Side-chain preferences of an antibody Fv designed against a Bacteroidota nucleotidyltransferase domain-containing protein

The starting design was an antibody Fv that sat against a largely helical face of a nucleotidyltransferase domain-containing protein from Bacteroidota, engaging it through all three heavy-chain CDR loops and the first and third light-chain loops. All structures and binding effects were computed rather than measured. Residues are numbered sequentially along each chain, not by an antibody scheme.

Target: MSFGLPESLTEKITSILQNHSEVEEALIYGSRAKGNYREGSDIDMVLKGEQLNETIRNQIFWEIDELNSPYTLDLSIYHQITSQELIQHIDRVGKSLYSPNKQADRI

Starting design: VH: EVQLVQSGAEVKKPGESLKISCKGSGYTPTIKQIGWVRQMPGKGLEWMGDIQLHQSPITYSEKFKVQVTISADKSISTAYLQWSSLKASDTAMYYCARLNPFSTLDDEEFKDYWGQGTLVTVSS VL: DIVMTQTPLSLSVTPGQPASISCRSSQSLLNINGNTYMHWYLQKPGQSPQLLIYKASNRASGVPDRFSGSGSGTDFTLKISRVEAEDVGVYYCSQGHRLPATFGQGTKVEIK

Predicted complex (target, then binder):
Amino acid sequence: MSFGLPESLTEKITSILQNHSEVEEALIYGSRAKGNYREGSDIDMVLKGEQLNETIRNQIFWEIDELNSPYTLDLSIYHQITSQELIQHIDRVGKSLYSPNKQADRI
Amino acid sequence: EVQLVQSGAEVKKPGESLKISCKGSGYTPTIKQIGWVRQMPGKGLEWMGDIQLHQSPITYSEKFKVQVTISADKSISTAYLQWSSLKASDTAMYYCARLNPFSTLDDEEFKDYWGQGTLVTVSS
Amino acid sequence: DIVMTQTPLSLSVTPGQPASISCRSSQSLLNINGNTYMHWYLQKPGQSPQLLIYKASNRASGVPDRFSGSGSGTDFTLKISRVEAEDVGVYYCSQGHRLPATFGQGTKVEIK
Repeated sequence: MSFGLPESLTEKITSILQNHSEVEEALIYGSRAKGNYREGSDIDMVLKGEQLNETIRNQIFWEIDELNSPYTLDLSIYHQITSQELIQHIDRVGKSLYSPNKQADRI
Repeated sequence: EVQLVQSGAEVKKPGESLKISCKGSGYTPTIKQIGWVRQMPGKGLEWMGDIQLHQSPITYSEKFKVQVTISADKSISTAYLQWSSLKASDTAMYYCARLNPFSTLDDEEFKDYWGQGTLVTVSS
Repeated sequence: DIVMTQTPLSLSVTPGQPASISCRSSQSLLNINGNTYMHWYLQKPGQSPQLLIYKASNRASGVPDRFSGSGSGTDFTLKISRVEAEDVGVYYCSQGHRLPATFGQGTKVEIK
């Protein structure tokens, strides 16, 4: 289990993200990244990528929601975040769920 | 069986407001998404936008983004298409549809559902 | 937005003869999961559109086997092996690969 989530779920999420070349990285933040999550905690996820827009975010949200998991997804685009406090939190505690360049470089 | 039932035909004057509806009904428990399609007289199909009923994110085609408002009431499985000020050029047939563009789960249930259409006529 | 381009825009067919309609997308409709999210619809006169072919090549429930879809990537074809009178109407390709969904211009099929 990564981030307190079933491996089957994280594999399906990363498979969905692979269809969206605009996504350069996906990070988990909040309690699931810090390790102090509860059983019912949200999935707090942020997408990085210069070409990301709200239409792409909405499609990814829809595709993940169609998985019918028991978890509530909070999905945002990093470069659209205006809260400096949230940006600093993500920069400090965010952990990669999906990073296709790092996946390709693994040895 | 799932059905999409639209509100009745409308005859309006330019400048009037209008809200038309699309209600899901039937024995299949969940319609997660409702989209709207315009067909101008003698023309093809145009996707206007959709709303996902779970958390109500809305995606508009750029052409329609400022012309209409899409909304929903998930408690009654109903989606709405709304104009604040109709133009004669809004005269068209309007379909709602449950489109399944990303059938990640239900391949053997890959069906779309179309409403019967709502004819909107806008004339002086 | 993904542009869907159909050819021809109009087709007049002798009953019992084959018909073929092409659709080209402005970008690949192939998903990494192996599915191609391209669909064919028929709108018969006075009716709502109805699904004929989903994911490029799969016939929807109740669609006669004289209808077949083929193609991949950006080039797709709908074939009717023997056109019948009930096949008249306007045929649309559409894509569900990227929001917003988009339709081709439509191909009107008539019996001559």

Target Trp62 lay at the centre, surrounded by heavy-chain Gln33, Gln52, Pro101 and Phe102 and light-chain Leu99. Nearby, CDR-H2 hydrogen-bonded to target Asn58, CDR-L3 to target Gln59, and CDR-L1 to target Asn19. Each mutant was built on, and compared with, the best design so far, termed the incumbent.

The first mutant combined heavy-chain Leu99Asp + light-chain Leu99Ile. The heavy-chain leucine only grazed target Trp62, whereas the light-chain leucine lay against Trp62 and Gln59 and hydrogen-bonded to the latter through its backbone. The result was a large predicted loss. No reliable pose emerged; a charge near the tryptophan or branching beside the backbone bond could each have been responsible.

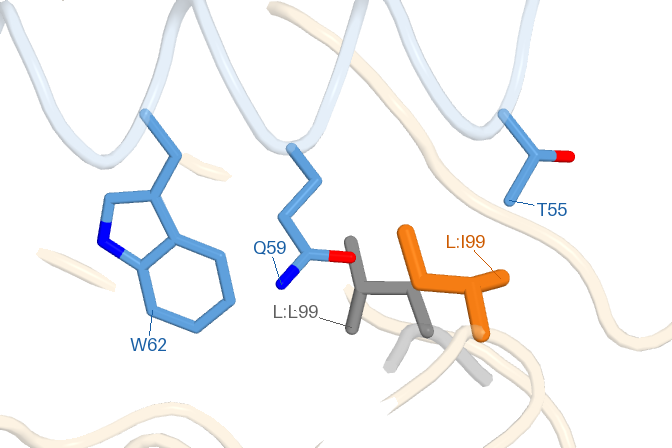
Light-chain Leu99Ile is overlaid on the incumbent's pose, with the old side chain gray, the new one orange, and target Thr55, Gln59 and Trp62 blue. Here and below, any dashes link polar atoms that lie close in one sampled model; the text counts only contacts that most of the models share.

Heavy-chain Phe102Met + light-chain Arg98Gln replaced a ring resting on target Gln59, Trp62 and Glu63, and an arginine that bonded to the target Asn19 backbone and formed a salt bridge with Glu22. Predicted binding was greatly reduced. The complex could not be modelled with confidence, and the loss of aromatic packing could not be separated from that of the charge.

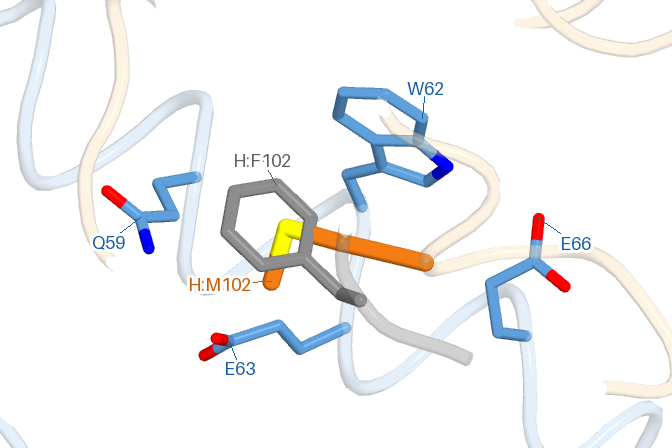
Heavy-chain Phe102Met is superimposed on the incumbent's pose beside target Gln59, Trp62, Glu63 and Glu66.

Heavy-chain Leu105Gln altered a CDR-H3 residue lying against target Glu66 and Leu67. The swap was predicted to be tolerated, but offered no advantage and was not kept. Glutamine retained the contact with Glu66 alone, suggesting that the hydrophobic contact with Leu67 contributed little.

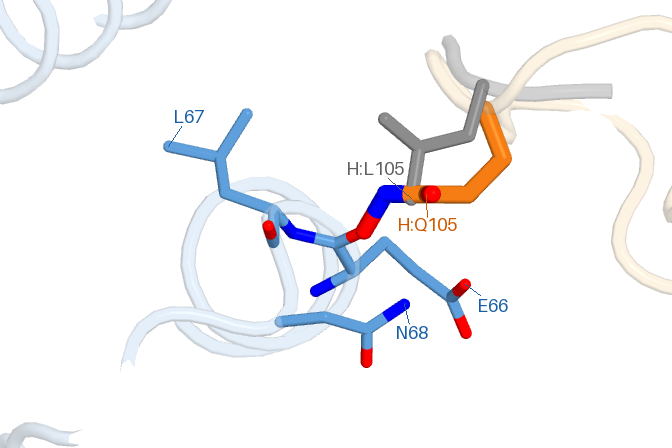
Heavy-chain Leu105Gln is shown with target Glu66, Leu67 and Asn68.

In heavy-chain Ile58His + light-chain Arg98Lys, the outgoing isoleucine had a backbone hydrogen bond to target Asn58, while the arginine engaged target Asn19 and Glu22. This mutant ranked far worse and gave no dependable pose. Keeping the positive charge did not protect the pair, although the histidine may have been at fault.

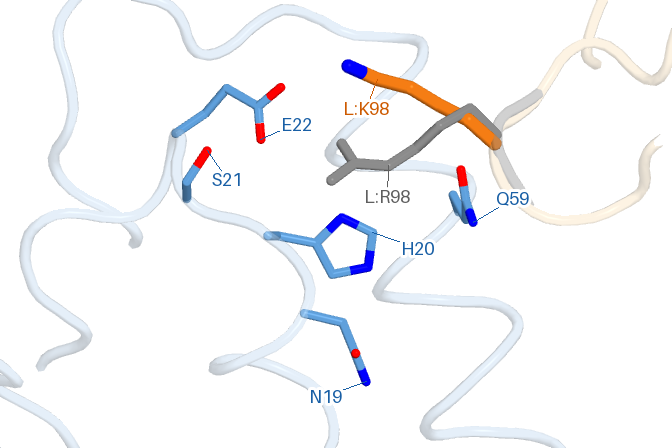
Light-chain Arg98Lys is placed on the incumbent's pose near target Asn19, Glu22 and Gln59.

Light-chain Arg98Tyr changed the same partner of target Asn19 and Glu22 on its own. Predicted affinity decreased, and the starting design remained the incumbent. The mutant's placement was uncertain, but tyrosine cannot form a salt bridge and probably suited this polar patch less well.

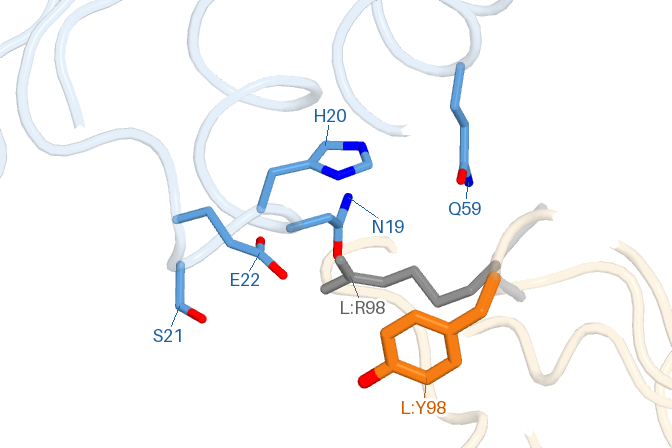
Light-chain Arg98Tyr is overlaid on the incumbent's pose near target Asn19, Glu22 and Gln59.

Heavy-chain Pro57Phe exchanged a CDR-H2 proline that touched only target Asn58. It produced a large predicted gain and became the incumbent. The phenyl ring spanned target Arg57, Asn58 and Phe61; heavy-chain His54 also met Phe61, and heavy-chain Gln52 bonded to the Asn58 backbone. Covering this partly aromatic surface apparently outweighed the loss of packing by heavy-chain Leu105 and of the bond from light-chain Arg98 to target Asn19.

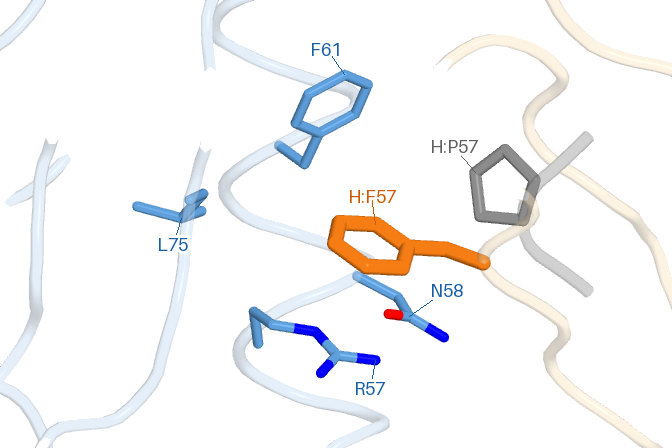
Heavy-chain Pro57Phe appears among target Arg57, Asn58, Phe61 and Leu75.

Next came heavy-chain Thr104Leu + light-chain Leu99Tyr. The threonine had skimmed target Leu67, and the leucine now contacted target Asn58, Gln59 and Trp62. Predicted binding was improved, and both swaps were carried forward. Heavy-chain Leu104 found no lasting partner on the target, while the tyrosine kept Asn58, Gln59 and the backbone bond but left Trp62. Elsewhere, light-chain Ile32 and Tyr37 reached target Ser15 and Glu66, respectively, and some heavy-chain hydrogen bonds disappeared. These contacts did not clearly explain the gain.

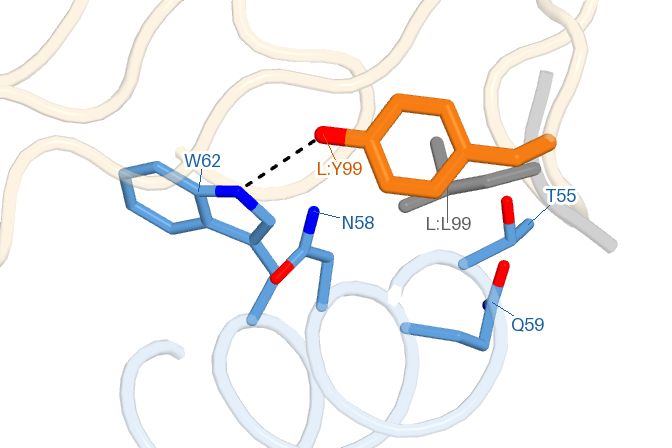
Light-chain Leu99Tyr is shown with target Thr55, Asn58, Gln59 and Trp62.

Light-chain Ala101Leu enlarged a CDR-L3 residue that had no persistent contact with the target. Predicted binding was essentially unchanged, so the incumbent stood. The leucine also stayed clear of the target, yet the pose shifted: heavy-chain Lys32 traded its salt bridge with target Asp65 for hydrogen bonds, and heavy-chain His54 left target Thr72 and Asp74. These exchanges may have cancelled out.

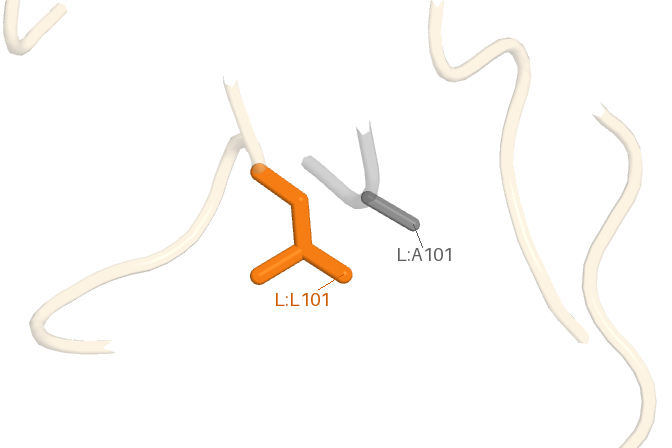
Light-chain Ala101Leu is shown with no target residue near enough to draw.

Heavy-chain Phe57Met + light-chain Lys55Val replaced the ring over target Arg57, Asn58 and Phe61 and a lysine at the fringe of target Glu66. The pair was predicted to be severely damaging. Methionine touched only Asn58, as proline had, and valine made no stable contact. Reduced coverage was a plausible cause, though removing a positive charge near an acidic residue may have contributed.

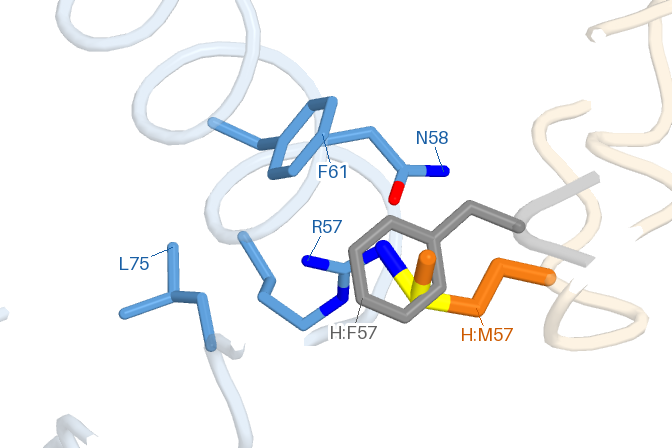
Heavy-chain Phe57Met appears beside target Arg57, Asn58, Phe61 and Leu75.

Heavy-chain Phe57Tyr added just a hydroxyl to the ring covering target Arg57, Asn58 and Phe61. Predicted affinity decreased sharply. The tyrosine lay against target Glu54 and Arg57 and hydrogen-bonded to Ser76 and the Leu75 backbone, while heavy-chain Ile58 lost its bond to target Asn58. Satisfying the hydroxyl seemed to draw the ring away from Asn58 and Phe61, at a cost the new bonds did not repay.

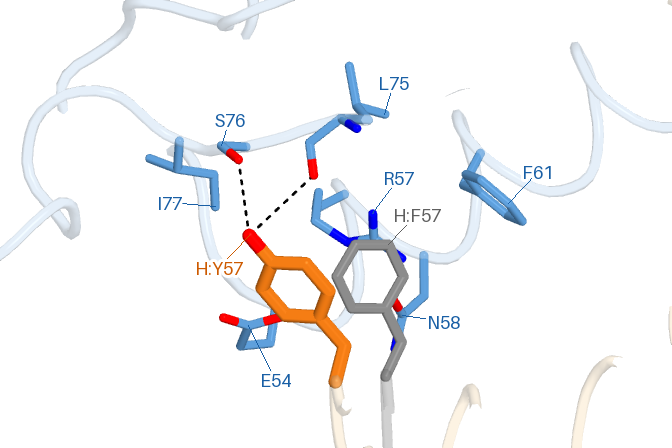
Heavy-chain Phe57Tyr is shown among target Glu54, Arg57, Asn58, Phe61, Leu75 and Ser76.

Heavy-chain Leu105Asn changed a leucine that by now only brushed target Glu66 and Asn68. The mutant ranked worse. Asparagine kept a marginal contact with Asn68, but heavy-chain Phe57 parted from target Phe61 and heavy-chain Ile58 from target Asn58. Since glutamine had been tolerated in the starting design, an indirect effect of the shorter side chain on the loop seemed likelier than a penalty for polarity.

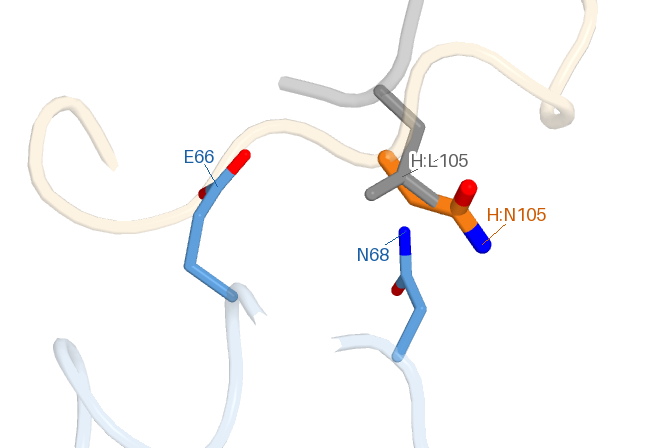
Heavy-chain Leu105Asn is drawn with target Glu66 and Asn68.

Heavy-chain His54Asn + light-chain Tyr99Leu removed a histidine that touched target Thr72 and bonded to Asp74, and a tyrosine resting on target Asn58 and Gln59. There was no appreciable predicted gain or loss, and neither swap was kept. In a shifted pose, asparagine bonded to target Asp65 and leucine regained Trp62, while heavy-chain Gln55 lost target Asp74 and Leu75. Opposing effects may have balanced.

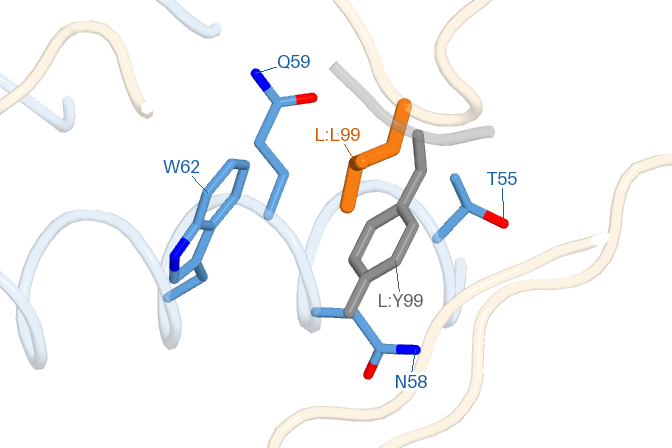
Light-chain Tyr99Leu appears with target Thr55, Asn58, Gln59 and Trp62.

Heavy-chain Phe57Tyr + light-chain Ile32His altered the ring on target Arg57, Asn58 and Phe61 together with an isoleucine lying against target Ser15 and Ile16. A large predicted loss followed, with no trustworthy pose. The tyrosine alone had already ranked far worse, so the histidine's effect remained unknown.

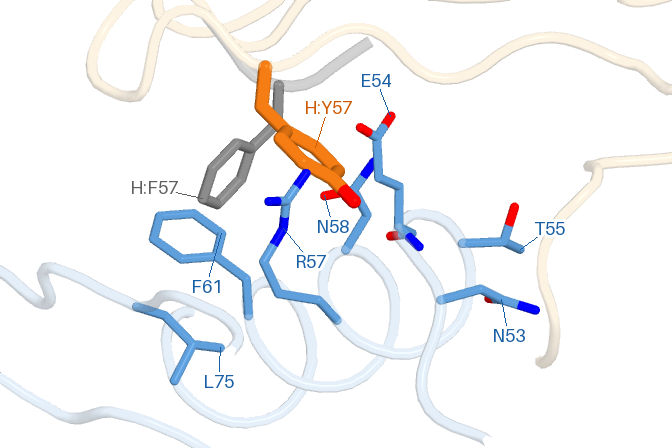
Heavy-chain Phe57Tyr is superimposed on the incumbent's pose near target Glu54, Arg57, Asn58, Phe61 and Leu75.

Light-chain Tyr99Leu + Ala101Leu changed the tyrosine on target Asn58 and Gln59 and the nearby alanine, which lacked a regular target partner. The combination was predicted to be advantageous and became the incumbent. Light-chain Leu99 recovered target Trp62 and kept the backbone bond to Gln59, while light-chain Leu101 just reached Trp62. As the pose shifted, heavy-chain Asp50 also met that tryptophan. Each swap had appeared in a neutral mutant, so the leucines may have cooperated in enclosing it, although heavy-chain His54Asn could have masked an earlier benefit of light-chain Tyr99Leu.

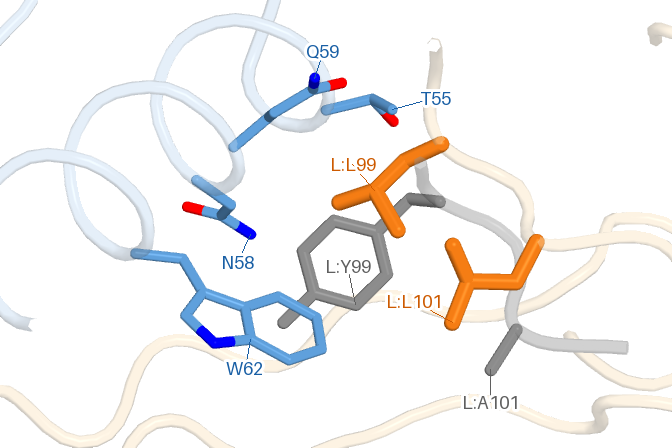
Light-chain Tyr99Leu + Ala101Leu is shown with target Thr55, Asn58, Gln59 and Trp62.

This mutant was the best overall. It differed from the start by heavy-chain Pro57Phe + Thr104Leu and light-chain Ala101Leu, ranked far better, and had a confidently predicted interface.

Final design: VH: EVQLVQSGAEVKKPGESLKISCKGSGYTPTIKQIGWVRQMPGKGLEWMGDIQLHQSFITYSEKFKVQVTISADKSISTAYLQWSSLKASDTAMYYCARLNPFSLLDDEEFKDYWGQGTLVTVSS VL: DIVMTQTPLSLSVTPGQPASISCRSSQSLLNINGNTYMHWYLQKPGQSPQLLIYKASNRASGVPDRFSGSGSGTDFTLKISRVEAEDVGVYYCSQGHRLPLTFGQGTKVEIK

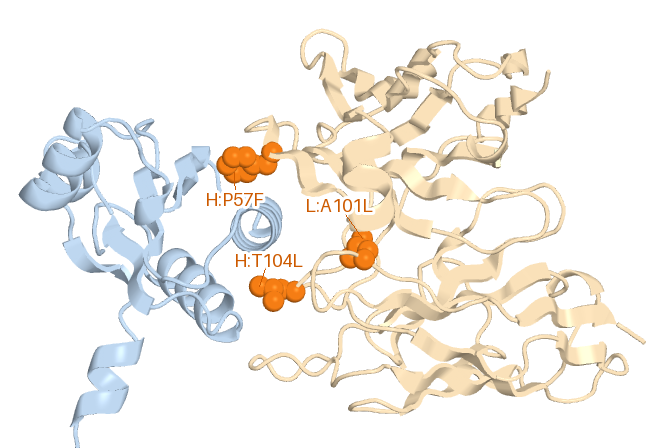
The final complex is shown with the target pale blue, the binder pale orange, and side chains that differ from the start as orange spheres.

Overall, the predictions favored a binder that covered target Phe61 and Trp62 while hydrogen-bonding to the polar residues around them. The clearest preference was for phenylalanine at heavy-chain position 57, a nonpolar ring able to span target Arg57, Asn58 and Phe61. Around target Trp62, the best design placed hydrophobic heavy-chain Pro101 and Phe102 and light-chain Leu99, with light-chain Leu101 at the margin. Its polar anchors joined heavy-chain Ile58 and Thr59 to target Asn58, the CDR-L3 backbone to target Gln59, and light-chain Ile32 and Arg98 to target Asn19. Heavy-chain Lys32, His54 and Arg98 supplied polar and basic partners for target Asp65 and Glu66.

The predictions disfavored proline or tyrosine at heavy-chain position 57, tyrosine in place of light-chain Arg98, and asparagine at heavy-chain position 105. Aspartate at heavy-chain position 99 and methionine at heavy-chain position 57 or 102 also looked best avoided, though that evidence came only from paired swaps.